Side-chain swaps in a minibinder against a DJ-1/PfpI domain protein

The target is a DJ-1/PfpI domain-containing protein from Actinomycetes.

Target sequence: MSLTGRTIAVLAGEGYQELELWYPVLRAREAGADVAVVTSAPSGVDSHLGYPLIPVGQDTEPSRFDAVVVAGTVTGVPALSDAQTALLRAAEADAKPIYTIGTAGEIAAAGARRFASADALPELMRALVSDLSQ

Starting binder sequence: SNSSKKMSSKDFFKAFEKILEEAKKTGDKKKAEKKLKKLAEYYGEFMKKIVDEVAKILLNNDDYSVMKEIIKEFLKNQ

Modelled complex:
Amino acid sequence: MSLTGRTIAVLAGEGYQELELWYPVLRAREAGADVAVVTSAPSGVDSHLGYPLIPVGQDTEPSRFDAVVVAGTVTGVPALSDAQTALLRAAEADAKPIYTIGTAGEIAAAGARRFASADALPELMRALVSDLSQ
Amino acid sequence: SNSSKKMSSKDFFKAFEKILEEAKKTGDKKKAEKKLKKLAEYYGEFMKKIVDEVAKILLNNDDYSVMKEIIKEFLKNQ
Repeated sequence: MSLTGRTIAVLAGEGYQELELWYPVLRAREAGADVAVVTSAPSGVDSHLGYPLIPVGQDTEPSRFDAVVVAGTVTGVPALSDAQTALLRAAEADAKPIYTIGTAGEIAAAGARRFASADALPELMRALVSDLSQ
Repeated sequence: SNSSKKMSSKDFFKAFEKILEEAKKTGDKKKAEKKLKKLAEYYGEFMKKIVDEVAKILLNNDDYSVMKEIIKEFLKNQ
């Protein structure tokens, strides 16, 4: 199955769980998607291991995304920025798929599919590919 | 002040790939995990932390391509 022609937003906060971010980003790109990583701070955030993630030059207009993935943290529910919240709410309003992993599952999002831990990342990506490949 | 980083990022990545290739051939993921952790210790503290994370899950799920791409991302910042 392919994600060619699809655009995915992956949301990350300060202290993001390393695999909960990188697995969806890399698997979606491998499947042909355009992936935007949207951090809670525009200057970037650090992973729970201290690795910096600095996003560059991406169009984050909420209407362009076919799906939203929200990475968790190791310290609690991710604190979403206004920009990240707008992406999530636009996806809800348009009935587009939303996927949460780990602590992000506590975020209120209508229709979101929740995955409990990094062990479920392959299942999350299979669901995302299935949902978007019609 | 640690002057003991003993290999280049290119040599690290080649060794990393060799361990994964061996794991694909033999199916012995426990041995591969031990080798990856030992290899990462030679390279540096952040790489050890990354390998501890990815090997436990991604090696066990046969996600070798994603493991390699994650390692490449961390090597870019060296």

All structures and binding outcomes described here are computed predictions, not laboratory measurements.

Mutant 1. The binder's Ile70, in helix 4, rests against the target's Leu26. Is I70L a predicted upgrade over the starting design for binding? Result: Yes, a large upgrade, and the swap is kept. Leu70 touches the target's Trp22 as well as Leu26, and the binder's Leu58 reaches the target's Leu19. Leucine branches farther from the backbone than isoleucine, which probably fits this hydrophobic patch better.

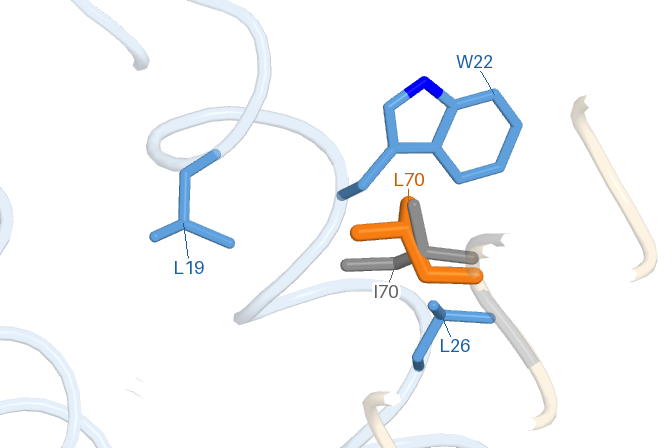
I70L, with the old side chain in gray, the new one in orange, and the target's Leu19, Trp22 and Leu26 in blue. These views use one predicted model apiece and draw its polar contacts as dashes; the text counts only contacts that most of the models share.

Mutant 2. Suppose F46V replaces the binder's Phe46, which lies in helix 3 against the target's Tyr51. Would that be an upgrade for predicted binding? Result: No, a downgrade, so Phe46 stays. Val46 makes no lasting target contact, and the binder's Lys49 loses the target's Leu49. Valine seems too short to span the gap the ring fills.

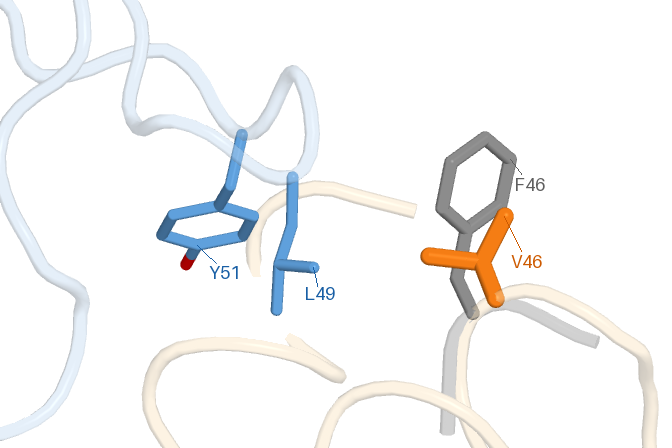
F46V beside the target's Leu49 and Tyr51.

Mutant 3. In helix 4, the binder's Val66 nestles among the target's Tyr23, Leu26 and Arg27. Would V66T tighten or loosen the modelled grip? Result: Loosen it greatly, and the swap is dropped. Thr66 retains only Tyr23 of the three. Threonine is about valine's size, so the likely problem is a polar hydroxyl where a methyl group is favored.

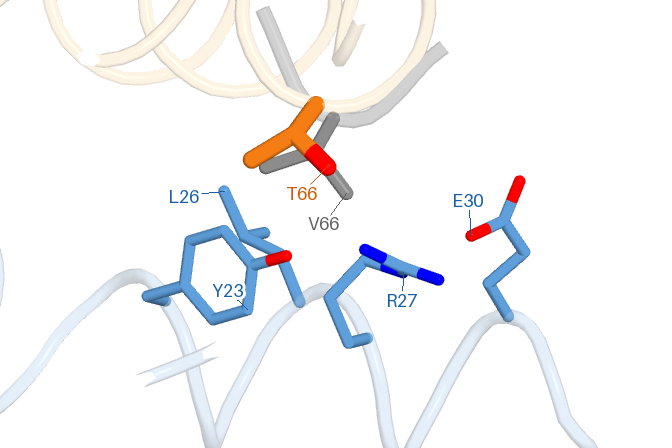
V66T among the target's Tyr23, Leu26, Arg27 and Glu30.

Mutant 4. In the best design so far, Asn77 sits in the binder's terminal loop without a steady target contact. Does N77F reduce the predicted affinity? Result: Yes, it reduces it, and the swap is set aside. Phe77 does reach the target's Tyr51, so the contacts do not explain the decline.

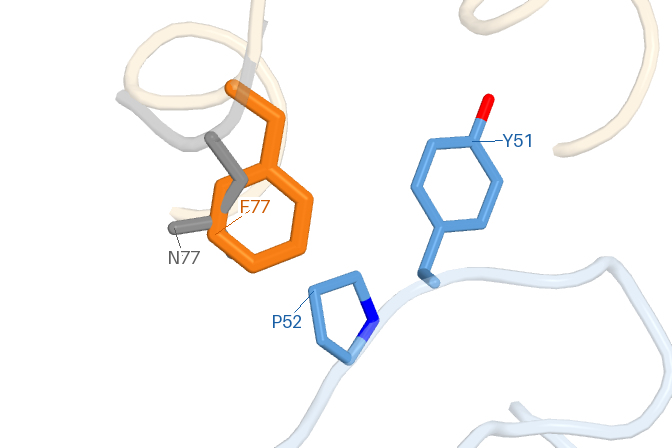
N77F near the target's Tyr51 and Pro52.

Mutant 5. The binder's Leu58, in helix 3, touches the target's Leu19 and Tyr23, while its Ser65, in helix 4, hydrogen-bonds to the target's Glu30. Could L58F + S65E boost binding? Result: No, the pair is predicted to reduce it, and neither is kept. Phe58 has the same partners, but Glu65 only grazes Glu30. The binder's Val66 and Glu69 lose the target's Tyr23 and Leu26, respectively. Crowding by the ring or repulsion between glutamates could be responsible.

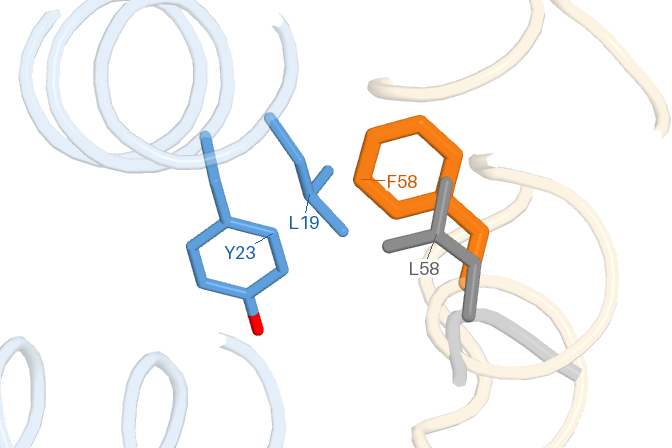
L58F against the target's Leu19 and Tyr23.

Mutant 6. The binder's Lys56, in helix 3, has no consistent partner on the target. Is K56R a predicted upgrade over the best design so far? Result: Yes, it's an upgrade, and it carries forward. Arg56 forms a salt bridge with the target's Asp119, which the binder's Ile57 now also touches. The charge is unchanged, so arginine's longer reach and broader charged group probably make the difference.

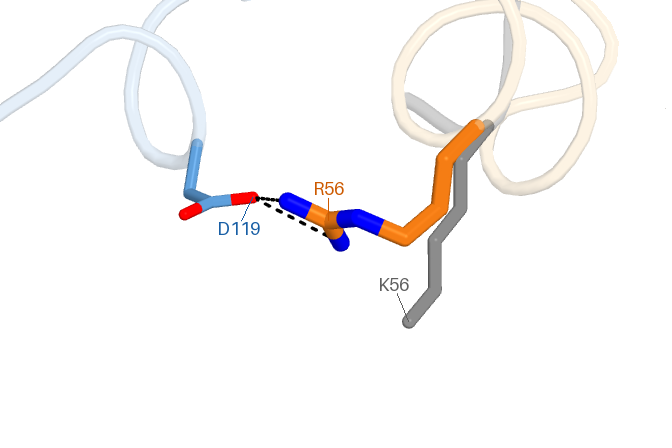
K56R with the target's Asp119.

Mutant 7. In helix 3, the binder's Glu53 hydrogen-bonds to the target's Gln17 and His48. Suppose E53K reverses its charge. Would that be an upgrade for computed binding? Result: Yes, an upgrade, and it is kept. Lys53 merely brushes the target's Gln17 and Leu19. Elsewhere, the binder's Ile57, Leu70 and Phe74 gain the target's Pro122, Tyr23 and Trp22, respectively, while some packing against the target's Leu19 and Leu26 disappears. The benefit may come from the binder settling differently, more than from any bond the lysine makes.

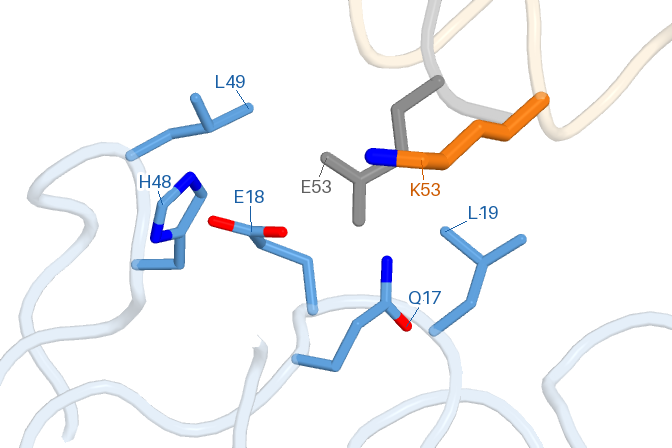
E53K near the target's Gln17, Glu18, Leu19, His48 and Leu49.

Mutant 8. In helix 4, the binder's Glu69 grazes the target's Leu26. The binder's Glu73 lies against the target's Trp22 and Tyr51, with both backbone and side-chain hydrogen bonding to Tyr51. Would E69Q + E73R tighten or loosen the predicted grip? Result: Loosen it sharply, so both are dropped. Gln69 only skims the target's Leu26 and Glu30, and Arg73 keeps the packing and backbone bond but loses the other hydrogen bond. The binder's Lys49, Leu70 and Phe74 also lose contacts. Arginine may unsettle this aromatic patch, though neither swap is tested alone.

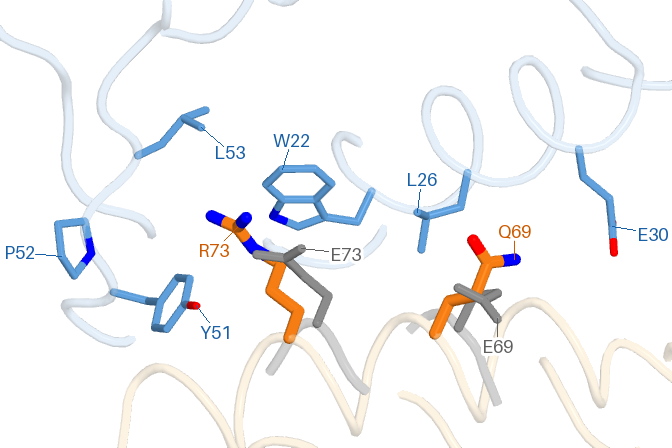
E69Q + E73R with target residues including Trp22, Leu26, Glu30 and Tyr51.

Mutant 9. In helix 3, the binder's Lys49 leans on the target's Leu49, and the binder's Leu58 on the target's Tyr23. Does K49L + L58I reduce the expected affinity? Result: Yes, severely, and the pair is discarded. The mutant cannot be placed reliably on the target, leaving no contacts to show which swap is responsible.

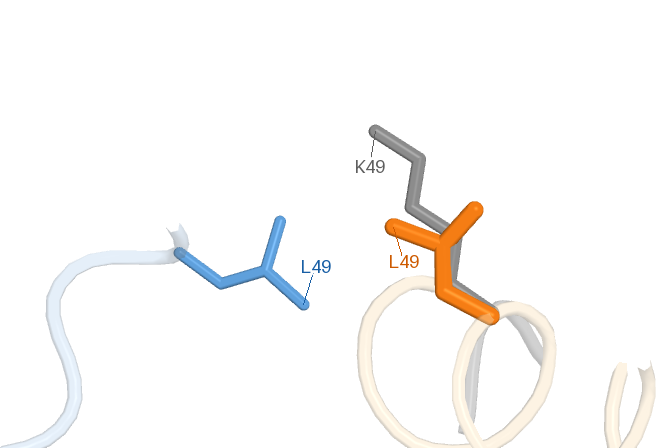
The binder's K49L swap beside the target's Leu49.

Mutant 10. The binder's Leu70 now contacts the target's Trp22, Tyr23 and Leu26. Could L70S boost binding? Result: No, predicted binding falls steeply, and Leu70 stays. No dependable bound arrangement emerges. A small, polar serine presumably leaves this hydrophobic patch without its anchor.

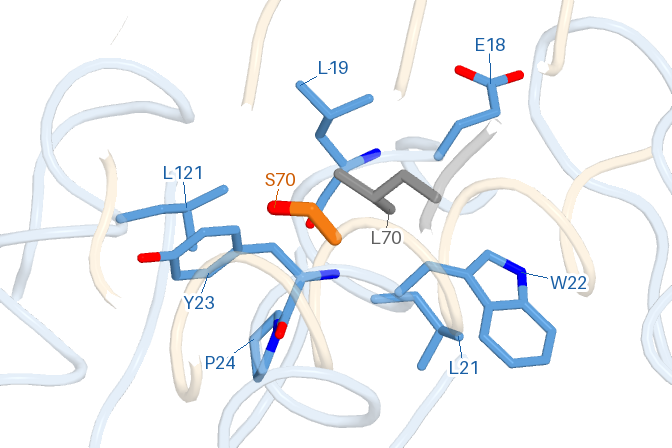
L70S laid onto the earlier design's pose, with target residues including Leu19, Trp22 and Tyr23.

Mutant 11. The binder's Val66 currently touches the target's Tyr23 and Arg27. Is V66L an upgrade over the best design so far for modelled binding? Result: No, it's a downgrade, so valine remains. Leu66 adds the target's Leu26, but the binder's Asp63 and Leu70 stop packing against Tyr23. Together with V66T, this suggests a site that favors a side chain both nonpolar and small.

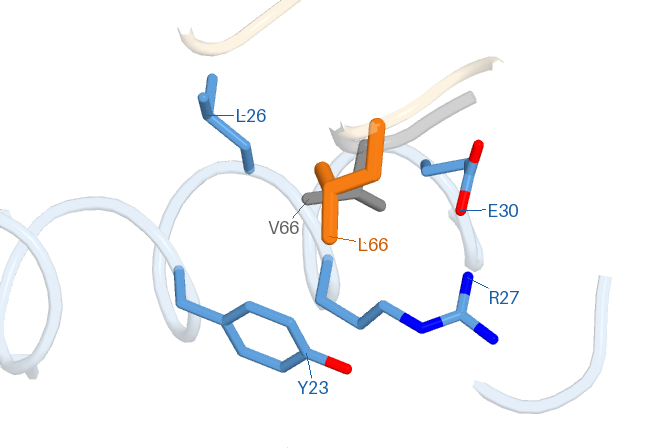
V66L among the target's Tyr23, Leu26, Arg27 and Glu30.

Mutant 12. Suppose F74L replaces the binder's Phe74, whose ring extends from helix 4 to the target's Glu18, Trp22 and Tyr51. Would that be a predicted upgrade? Result: No, a large downgrade, and Phe74 stays. Leu74 holds only Tyr51. Elsewhere, the binder gains packing at the target's Leu19 and loses some at Pro122 and Tyr23. Hydrophobicity alone seems insufficient here without the breadth of a ring.

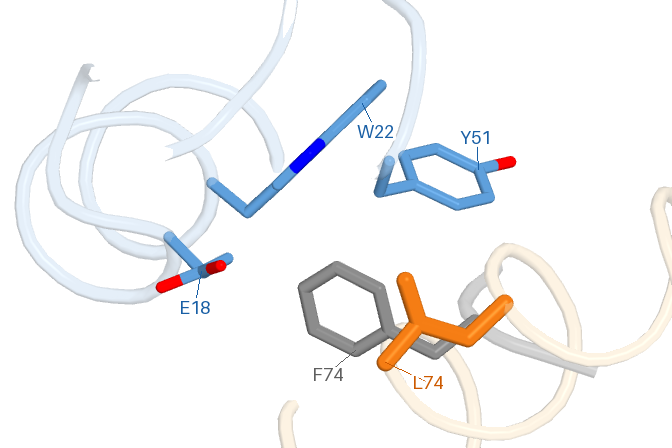
F74L with the target's Glu18, Trp22 and Tyr51.

Mutant 13. With K56R and E53K in place, the binder's Asn77 touches and hydrogen-bonds to the target's Tyr51. Would N77F tighten or loosen the computed grip in this design? Result: Tighten it, and the swap is kept. Phe77 spreads across the target's strand residues Gly50, Tyr51 and Pro52. In mutant 4 it reaches only Tyr51, so the intervening swaps may position the binder to let the ring cover more of the strand.

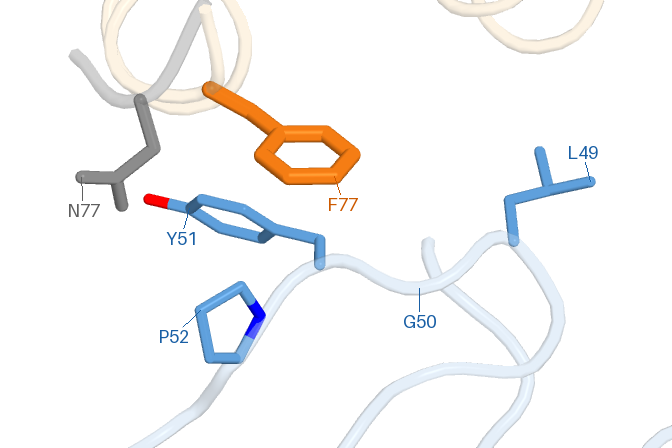
N77F beside the target's Leu49, Gly50, Tyr51 and Pro52.

Mutant 14. The binder's Lys38, in helix 2, makes no stable contact with the target. Does K38E reduce the predicted affinity? Result: No, it leaves it about as is, and the swap is not adopted. Glu38 finds no partner either, so the position is probably too distant for its charge to matter.

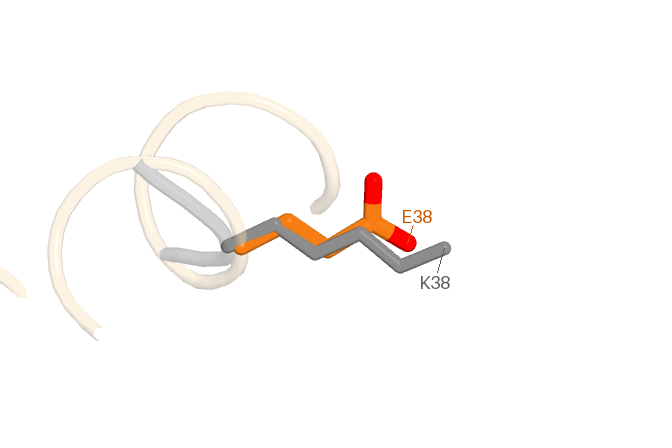
K38E, with no target residue close enough to draw.

Mutant 15. The binder's loop residue Asp63 touches and hydrogen-bonds to the target's Tyr23, while its Glu69 just brushes the target's Leu26. Could D63E + E69S boost binding? Result: Yes, a boost is predicted, and both carry forward. Glu63 keeps the Tyr23 interactions and adds a salt bridge with the target's Arg27. The binder's Ser69 and Val66 both settle against Leu26. Glutamate's extra reach and serine's smaller bulk may each help, but their contributions cannot be separated.

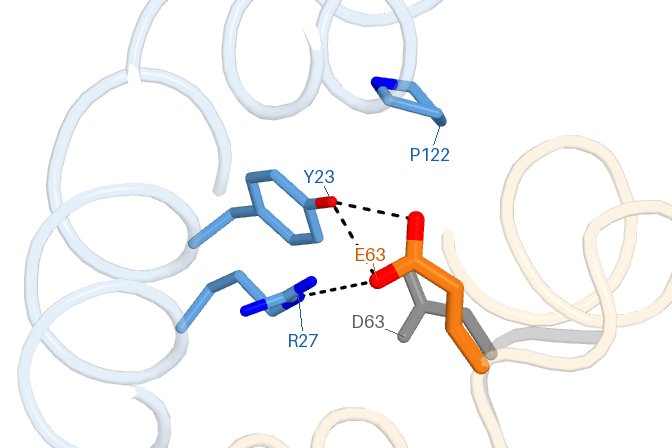
D63E near the target's Tyr23, Arg27 and Pro122.

Mutant 16. The binder's Phe77 covers the target's Gly50, Tyr51 and Pro52. Is F77W a predicted upgrade over the best design so far? Result: No, it's a downgrade, and Phe77 remains. Trp77 loses Gly50. Despite gains elsewhere, including a salt bridge from the binder's Lys53 to the target's Glu18, some packing at the target's Pro122 and Leu26 is lost. The larger ring may nudge the binder into a poorer fit.

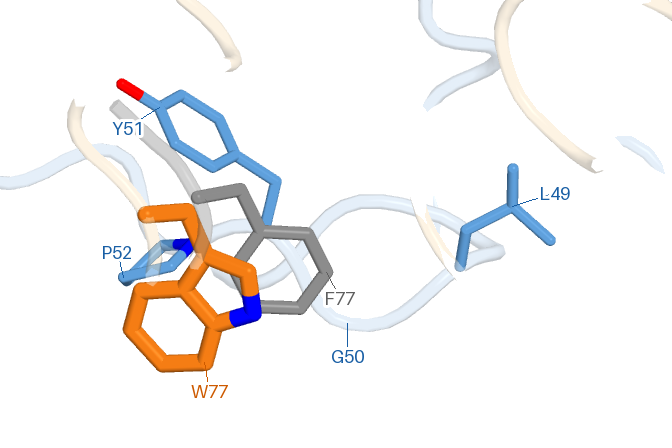
F77W beside the target's Leu49, Gly50, Tyr51 and Pro52.

Mutant 17. The binder's Leu70 meets the target's Trp22, Tyr23 and Leu26, and its Phe74 meets the target's Glu18, Trp22 and Tyr51. Suppose L70F + F74L exchanges the two side chains. Would that be an upgrade for predicted binding? Result: No, a large downgrade, and neither is kept. Phe70 holds Trp22 but trades Tyr23 and Leu26 for the target's Glu18 and Leu19, while Leu74 retains only Tyr51. F74L is already very costly alone, and a ring one turn earlier apparently cannot compensate.

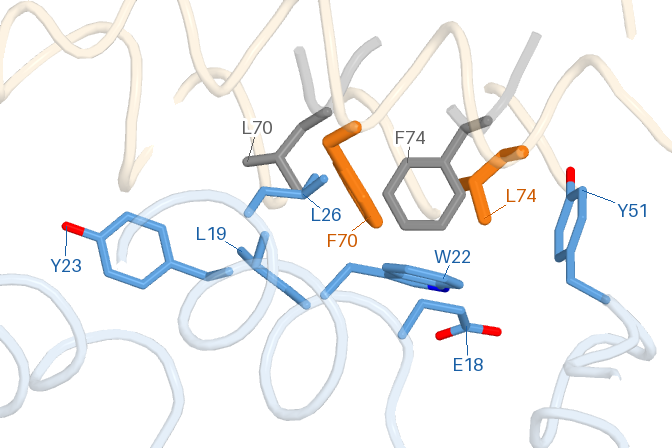
L70F + F74L among the target's Glu18, Leu19, Trp22, Tyr23, Leu26 and Tyr51.

The best design overall is mutant 15, which carries E53K + K56R + D63E + E69S + I70L + N77F. It is predicted to bind far better than the starting design, with a confidently modelled interface.

Final binder sequence: SNSSKKMSSKDFFKAFEKILEEAKKTGDKKKAEKKLKKLAEYYGEFMKKIVDKVARILLNNDEYSVMKSLIKEFLKFQ

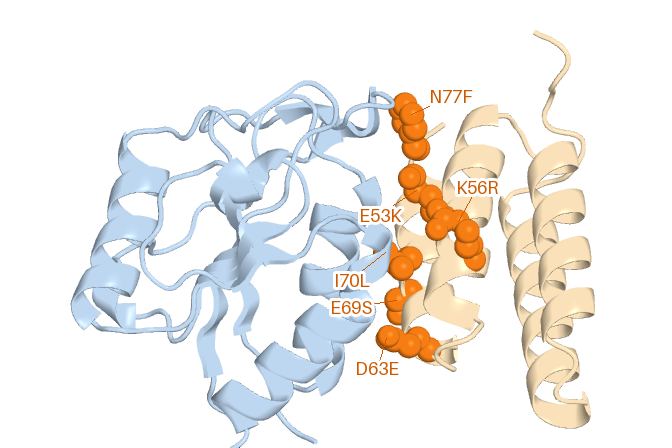
The final complex, with the target in pale blue, the binder in pale orange, and side chains that differ from the start as orange spheres.

The predictions favor a closely fitted nonpolar face on the binder's helix 4. This means a compact valine at 66 against the target's Tyr23, Leu26 and Arg27, leucine at 70 against Trp22, Tyr23 and Leu26, and phenylalanine at 74 across Glu18, Trp22 and Tyr51. Around the target's Tyr51, they also favor phenylalanine at binder position 46 and, depending on the rest of the design, at 77.

Among the binder's charged residues, the predictions favor arginine at 56, facing the target's Asp119, and lysine over glutamate at 53. Paired swaps give less direct support for the binder's Glu63 and Ser69, and for retaining its Lys49, Leu58, Ser65 and Glu73.

The changes to avoid, by these predictions, are polar side chains at binder positions 66 and 70, smaller replacements for the rings at 46 and 74, and bulk beyond valine at 66 or phenylalanine at 77.